Client: The target is Group-specific protein from Bacillaceae, and the binder is a nanobody, each numbered sequentially along its chain.

Target: MPEKEKVLKIKEFSDDIVRKVLHDEYSPDAHSLKNVVELLSRSVYDLSEMYLNDQCNHEETLKGTLAKMKIACNTVDQNRIKTP

Starting nanobody: EVQLVESGGGLVQAGGSLRLFCAASGFTVSDYIMAWLRQAPGKRREWVALITPGGGTDYAKSVKDRFTISRDNAKNTVSLQMNSLKPEDTAIYFCAKDESIGISAGLSWGQGTQVTVSS

Here is the predicted structure of the unmutated complex.
Amino acid sequence: MPEKEKVLKIKEFSDDIVRKVLHDEYSPDAHSLKNVVELLSRSVYDLSEMYLNDQCNHEETLKGTLAKMKIACNTVDQNRIKTP
Amino acid sequence: EVQLVESGGGLVQAGGSLRLFCAASGFTVSDYIMAWLRQAPGKRREWVALITPGGGTDYAKSVKDRFTISRDNAKNTVSLQMNSLKPEDTAIYFCAKDESIGISAGLSWGQGTQVTVSS
């Protein structure tokens, strides 16, 4: 997958997470929120390092970031279902 | 057909070690991002570790420096070495494959293997 397509997918996951988190039925527990926050923070860290460091391996950084965004999005999806 | 089978779970005393294995069939593990997730009783599934095709790794802060993810391409397996285990590590552990199709189905995973850490 070309670099631009990975960046586009990362942007799409970010948009999707925001929309889901702002939904009225979003009902996370504290543990799930901490996990999502960590994954997103690490994703921002990786992208910042890629921008700042000319020696950074873009391909591996983007693969790792994409994986973290997918996991975060799945975690948000799991939190959409309110238990009785 | 893609299949992931986790094994190596069990009961261990706090401070002990376990090694989990994920046997994959229907795809080559080195072509995909592979991950370990876990689900503790009464909690939602959380991320533990990942490994990229190029061998890059990353870990949740709660397990960093205690857990190591690795890959054996000849056996088509992914492993999770868990050291200095704590009761808080008690969970069902799942191996996951990064799916390239479908946002809500972005990961596939197996049935899981139970890890229980006694104090």
């Amino acid at each position: 997958m070309p670099e631009k397509e990975k960046v586009l997918k990362i942007k799409e996951f970010s948009d999707d997470i925001v929309r889901k988190v702002l939904h009225d039925e979003y009902s996370p527990d504290a543990h799930s929120l901490k996990n999502v926050v960590e994954l997103l923070s690490r994703s921002v860290y990786d992208l910042s390092e890629m921008y700042l460091n000319d020696q950074c391996n873009h391909e591996e950084t983007l693969k790792g970031t994409l994986a973290k965004m997918k996991i975060a999005c799945n975690t948000v999806d799991q939190n959409r279902i309110k238990t009785p | 057909e893609v299949q992931l089978v986790e094994s190596g779970g069990g009961l261990v005393q706090a401070g002990g070690s376990l090694r989990l294995f994920c046997a994959a069939s229907g795809f080559t593990v080195s072509d995909y991002i592979m991950a370990w997730l876990r689900q503790a009783p009464g909690k939602r599934r959380e991320w533990v570790a990942l490994i990229t095709p190029g061998g890059g790794t990353d870990y949740a802060k709660s397990v960093k420096d205690r857990f190591t993810i690795s890959r054996d391409n000849a056996k088509n397996t992914v492993s999770l070495q868990m050291n200095s285990l704590k009761p808080e590590d008690t969970a069902i552990y799942f191996c996951a494959k990064d799916e390239s199709i479908g946002i809500s189905a972005g990961l596939s995973w197996g049935q899981g293997t139970q890890v229980t850490v006694s104090s």

Consultant: All structures and outcomes here are predictions rather than measurements, so real binding may differ.

Client: What happens with P53Y and Y59Q in the nanobody's CDR2?

Consultant: Pro53 grazes target Lys63, and the Tyr59 backbone hydrogen-bonds to target Arg42. Predicted affinity falls. The variant cannot be placed reliably, so the cause is unclear. The starting design remains the baseline, the best so far, on which the next round builds.

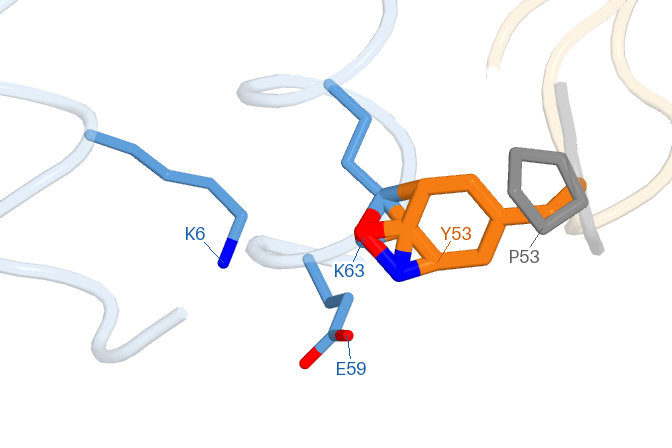
P53Y near target Lys6, Glu59 and Lys63, with the old side chain gray, the new one orange and target residues blue. Here and below, any dashes link polar atoms that lie close in one sampled model; the text follows the consensus of the predictions, so the two can differ.

Client: What about T52Y with L107Y?

Consultant: Thr52 in CDR2 hydrogen-bonds to target Glu60, while Leu107 in CDR3 rests against target Ile71. Computed binding goes down, with no dependable pose. Tyrosine may be too bulky at one or both sites.

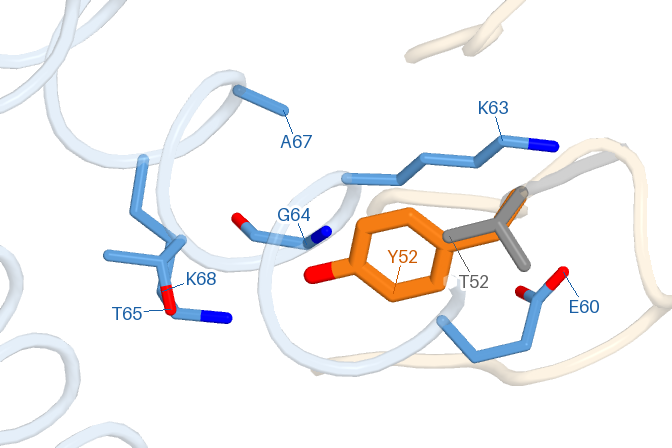
T52Y overlaid on the earlier pose, near target Glu60, Lys63 and Ala67.

Client: And L50I with D58A, both in CDR2?

Consultant: Leu50 brushes target Gly64, Ala67 and Lys68. Asp58 forms salt bridges with target Arg42 and Lys68, though it also lies near the target's like-charged Asp46. The pair is predicted to be deleterious. Its placement is uncertain, but alanine cannot form those bridges, which may contribute.

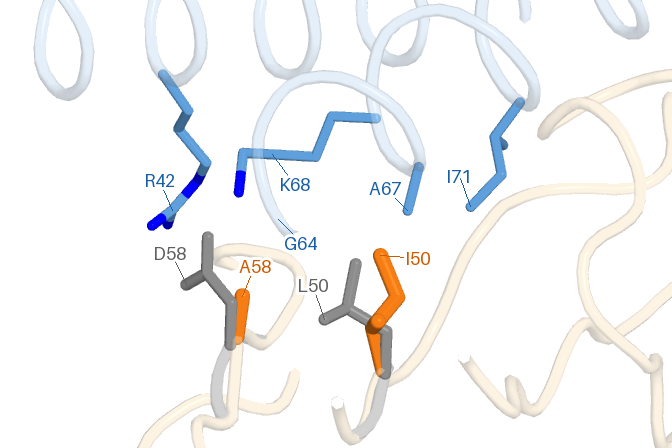
L50I and D58A overlaid on the earlier pose, near target Arg42, Lys68 and Ile71.

Client: How do G54T, G102F and G106A fare?

Consultant: The Gly54 backbone in CDR2 hydrogen-bonds to target Glu60. In CDR3, Gly102 has no consistent partner and Gly106 skims target Lys70 and Asn74. Predicted affinity decreases, and no clear pose emerges. Glycine permits unusual backbone angles, which one of these loops may need.

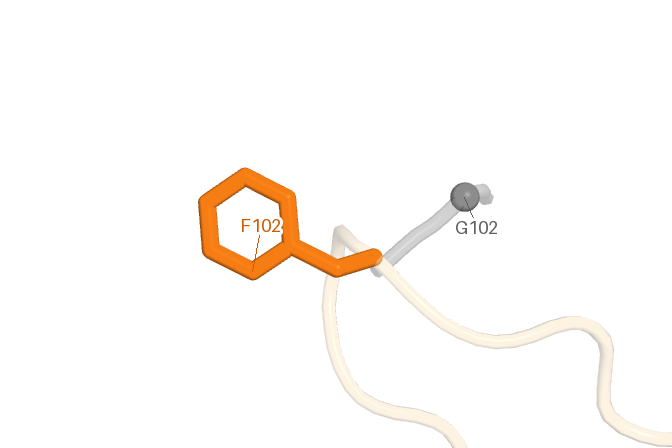
G102F overlaid on the earlier pose, with no target residue close enough to draw.

Client: What do Y59E, D98E and I101P do?

Consultant: Tyr59 has its backbone bond to target Arg42. In CDR3, Asp98 forms a salt bridge with target Lys70, and Ile101 makes no lasting contact. Predicted affinity rises sharply, making this the baseline.

Glu59 and Glu98 preserve those bonds, and the backbones of binder Ser100, Pro101 and Gly102 now hydrogen-bond to target Lys70. Binder Leu50 settles against target Lys68. Binder Arg44 loses its bridge to target Asp29 and its bond to Gln78, and binder Ile103 leaves target Phe13. Rigid proline and longer glutamate may organize CDR3 around the lysine, but no single replacement can take the credit.

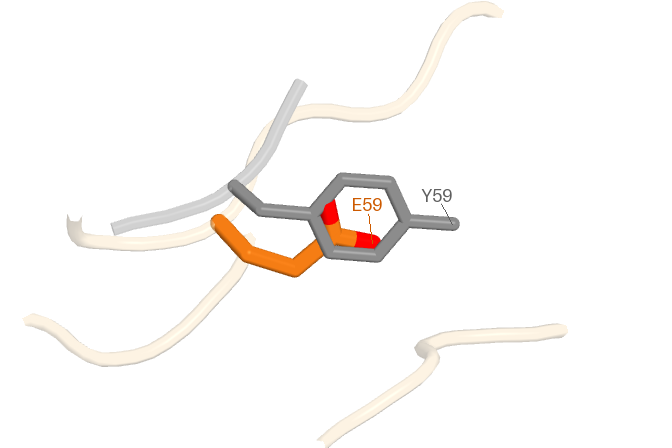
Y59E, with no target residue close enough to draw.

Client: What about S104G alone?

Consultant: Ser104 in CDR3 lightly touches target Phe13 and Lys70. Computed binding goes down. Glycine keeps those touches, but binder Gly102 switches its backbone bond from target Lys70 to Lys9, and binder Arg44 loses a bond to target Asn79. Extra flexibility may loosen the loop.

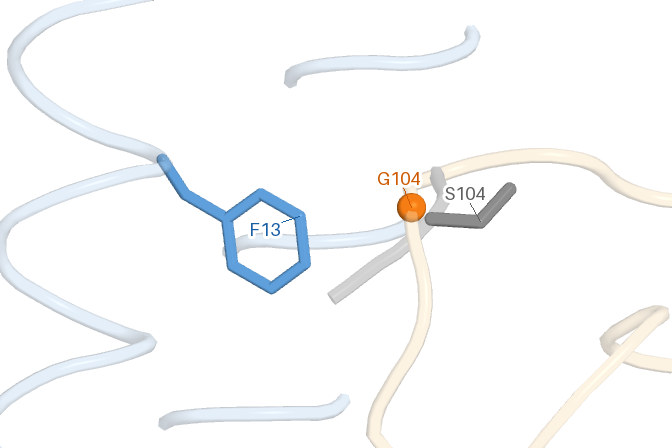
S104G beside target Phe13.

Client: And L50I by itself?

Consultant: Leu50 now lies against target Ala67, Lys68 and Ile71. Predicted affinity decreases. Isoleucine meets the same three, while binder Trp47 gains contact with target Glu38 and binder Trp109 loses target Gln78. These contacts offer no clear explanation.

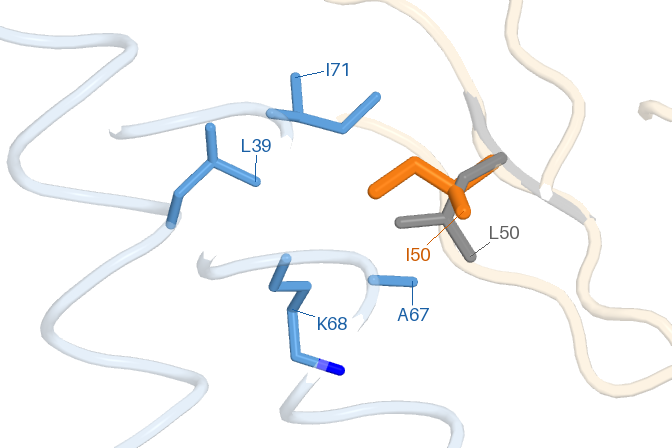
L50I among target Leu39, Ala67, Lys68 and Ile71.

Client: What comes of G54R, P101Y and G102E?

Consultant: Gly54 grazes target Glu60 and Lys63, while Pro101 and Gly102 offer backbone bonds to target Lys70. Predicted affinity falls steeply, with no trustworthy pose. Losing proline and glycine may undo the turn around that lysine, though the new arginine could also matter.

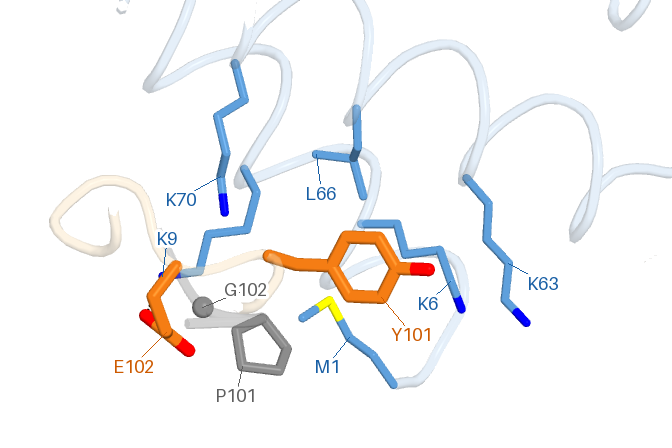
P101Y and G102E near target Lys9, Leu66 and Lys70.

Client: How about L50K, E59K and G102Q?

Consultant: Leu50 covers the target's Ala67–Ile71 patch, and the Glu59 and Gly102 backbones bond to target Arg42 and Lys70, respectively. The set is predicted to be strongly deleterious. The pose is unresolved, but added lysines plausibly clash in charge with target Arg42 and Lys68.

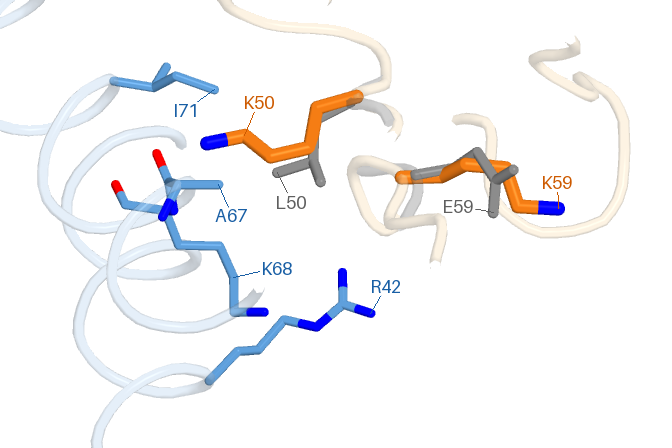
L50K and E59K overlaid on the earlier pose, near target Arg42, Lys68 and Ile71.

Client: What does P53T do?

Consultant: Pro53 has no persistent target contact in this baseline. Computed binding goes up, and the replacement is carried forward. Thr53 only brushes target Lys63, so contacts hardly explain the gain. CDR2 may simply sit more comfortably with threonine.

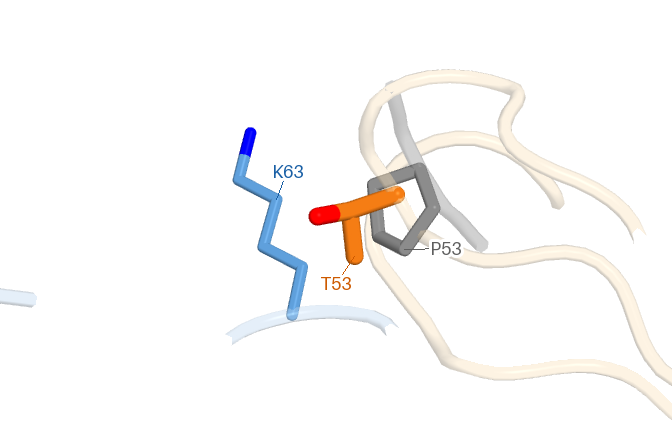
P53T beside target Lys63.

Client: And A35L, T52Q and L107T together?

Consultant: Ala35 in CDR1 just reaches target Ile71, Thr52 leans on target Lys63, and Leu107 on target Asn74. Predicted affinity decreases greatly, leaving no reliable pose. The larger residues at 35 and 52 might crowd the interface, but this round cannot separate the three effects.

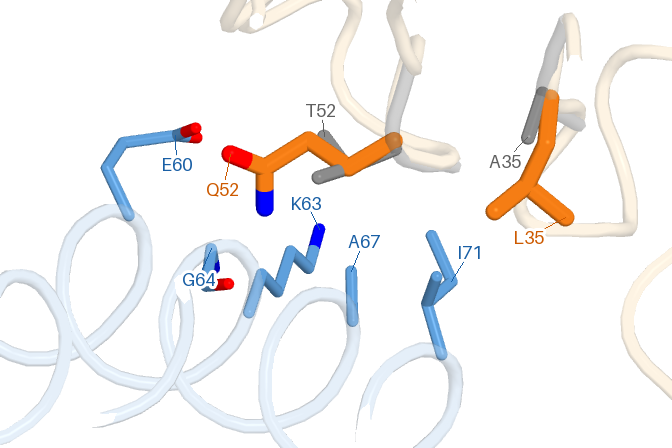
T52Q and A35L overlaid on the earlier pose, near target Glu60, Lys63 and Ile71.

Client: What about L50V, E98D and A105E?

Consultant: Leu50 contacts target Ala67, Lys68 and Ile71, and Glu98 pairs with target Lys70. Ala105 in CDR3 nestles against target Phe13 and Cys73, its backbone bonding to Asn74. Computed binding goes down markedly.

Val50 loses steady contact, Asp98 keeps the bridge, and Glu105 touches target Phe13 and pairs with Lys9 but leaves Cys73 and Asn74. Framework contacts also rearrange. The new salt bridge apparently cannot offset the lost fit.

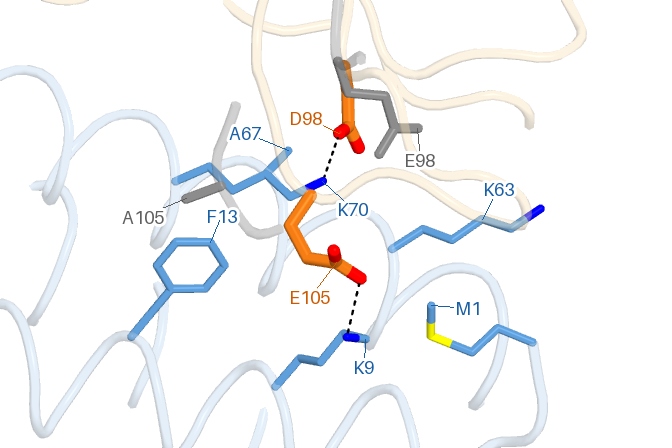
A105E and E98D near target Lys9, Phe13 and Lys70, with the old binder overlaid on the new pose.

Client: What happens with L107T alone?

Consultant: Leu107 sits against target Asn74. Predicted affinity falls sharply. Thr107 finds no stable partner, and the nanobody adopts a different pose. Leucine's nonpolar reach probably helps seat CDR3.

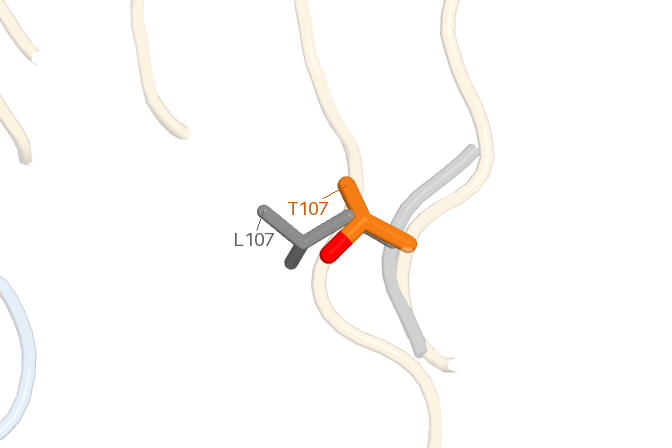
L107T, with the old binder overlaid on the new pose and no target residue close enough to draw.

Client: How do I33N, G102W and I103V compare?

Consultant: Ile33 in CDR1 contacts target Ala67, Gly102 bonds to target Lys70, and Ile103 lies along target Lys9. The combination is predicted to be roughly neutral, so the baseline stays.

Asn33 only grazes its partner and Val103 disengages. However, Trp102 meets target Met1 and makes a backbone bond to Lys9, while binder Pro101 and Ala105 pick up contacts with target Lys70. Gains and losses may cancel.

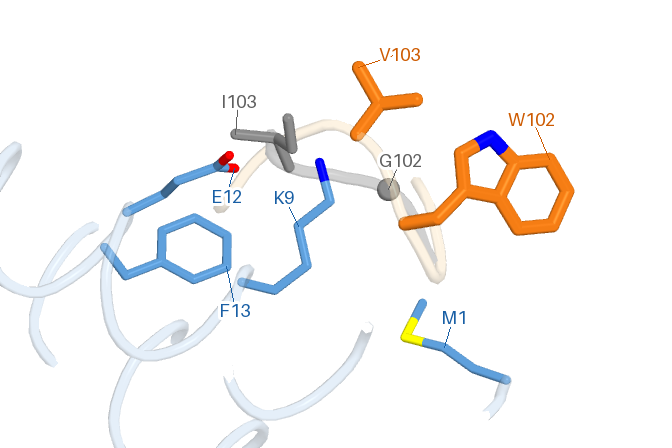
G102W and I103V near target Met1, Lys9, Glu12 and Phe13.

Client: And L50R with E98R?

Consultant: Leu50 rests on target Ala67, Lys68 and Ile71, and Glu98 bridges to target Lys70. Computed binding goes down steeply, without a credible pose. Both replacements put positive charge where target lysines lie, so repulsion is a likely cause.

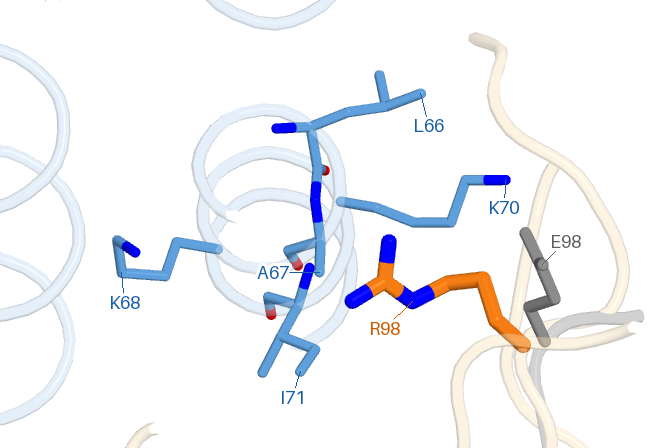
E98R overlaid on the earlier pose, near target Ala67, Lys68 and Lys70.

Client: What about T52L with E98D?

Consultant: Thr52 touches target Lys63, and Glu98 pairs with target Lys70. Predicted affinity decreases greatly, and the placement is uncertain. Aspartate makes that bridge in other designs, so shortening need not break it. Leucine may fit poorly at 52, but neither effect is isolated.

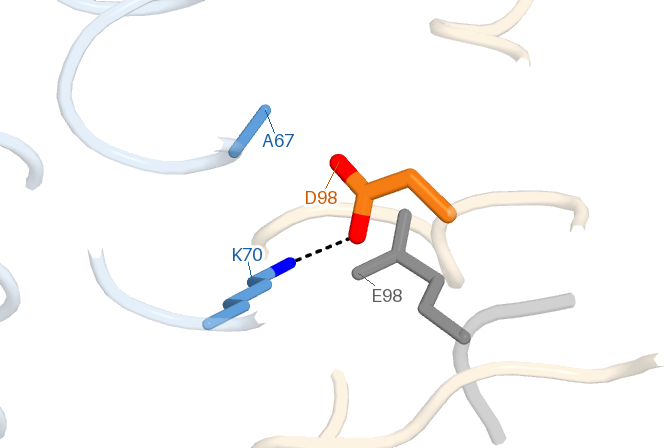
E98D beside target Ala67 and Lys70.

Client: How does L50T fare?

Consultant: Leu50 spans target Ala67, Lys68 and Ile71. Predicted affinity is about unchanged, and the baseline keeps leucine. Thr50 retains only target Ile71. Binder Lys43 replaces Glu46 in bonding to target His31, binder Ser104 gains a backbone bond to target Lys70, and binder Arg44 loses one to target Asn79. These shifts may compensate for reduced packing, though why threonine is tolerated when isoleucine is not remains unclear.

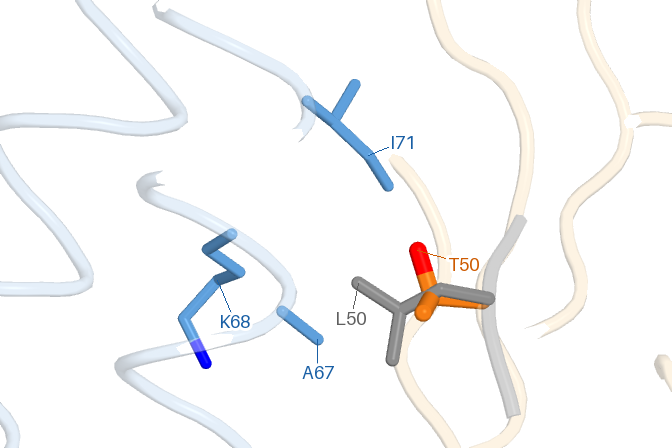
L50T beside target Ala67, Lys68 and Ile71.

Client: What follows from A35Y, T52V and L107V?

Consultant: Ala35 skims target Ile71, Thr52 meets target Lys63, and Leu107 meets target Asn74. The trio is predicted to be strongly deleterious. Tyr35 and Val107 lack steady contacts, Val52 moves to target Leu39 and Ile71, and framework bonds to target His31 and Asn79 disappear. This suggests a displaced nanobody, perhaps from bulk at 35 or shortening at 107.

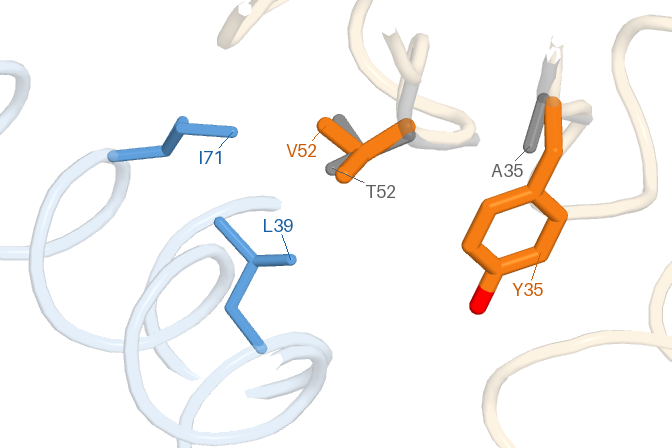
T52V and A35Y near target Leu39 and Ile71, with the old binder overlaid on the new pose.

Client: And I33L with G106N?

Consultant: Ile33 contacts target Ala67, and Gly106 brushes target Asn74. Predicted affinity increases, and both replacements are kept. Leu33 reaches target Ile71 as well as Ala67, while Asn106 still only brushes its neighbor. Binder Ser104 gains a backbone bond to target Lys70, and binder Arg44 loses its bond to the target's Asn79 backbone. Fuller coverage of the nonpolar patch is a plausible reason, though either replacement could contribute.

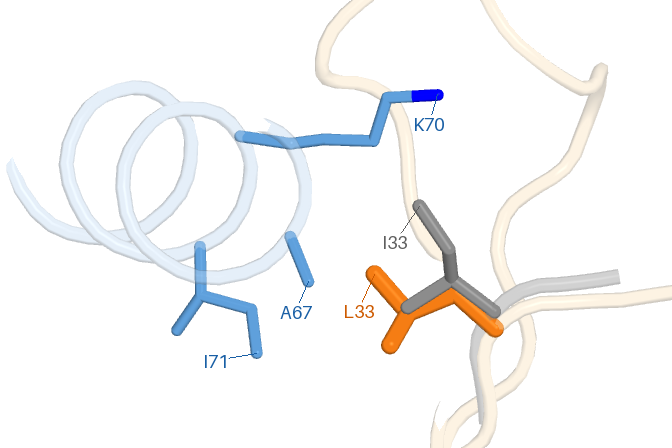
I33L beside target Ala67, Lys70 and Ile71.

Client: Which design is best overall?

Consultant: The one carrying I33L, P53T, Y59E, D98E, I101P and G106N. Its computed binding is far above the start's, and its interface is confidently predicted.

Final nanobody: EVQLVESGGGLVQAGGSLRLFCAASGFTVSDYLMAWLRQAPGKRREWVALITTGGGTDEAKSVKDRFTISRDNAKNTVSLQMNSLKPEDTAIYFCAKEESPGISANLSWGQGTQVTVSS

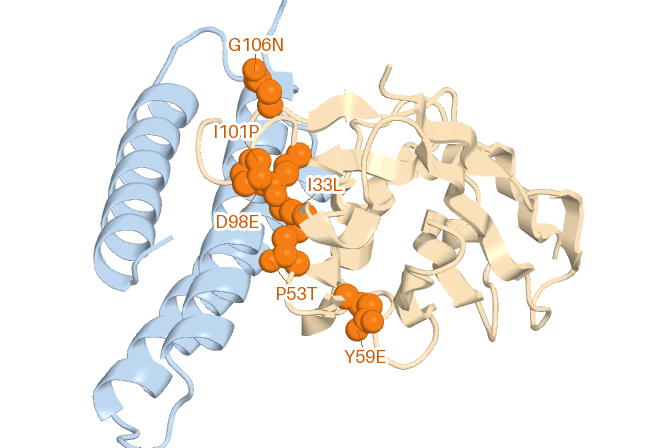
The final complex, with the target pale blue, the binder pale orange and side chains that differ from the start as orange spheres.

Client: So what does this target want from a binder?

Consultant: The predictions favor acidic side chains facing its basic ones: binder Asp58 against target Arg42 and Lys68, and binder Glu98 against target Lys70, which also takes hydrogen bonds from the CDR3 backbone. They favor leucines at binder 33 and 50 over target Ala67 and Ile71, with threonine tolerated at 50. Compact binder Thr52 suits target Lys63, small binder Ala105 fits target Phe13 and Cys73, and binder Leu107 belongs against target Asn74.

The framework contributes too, with Trp47 on target Leu39 and Ile71, Arg44 along the target's Ser27–Asp29 loop, and Trp109 on target Gln78.

The clearest things to avoid, from single replacements, are threonine at 107, glycine at 104 and isoleucine at 50. Less certainly, because the replacements come in combinations, the predictions disfavor positive charge at binder 50, 59 and 98, and added bulk at 35 and 52.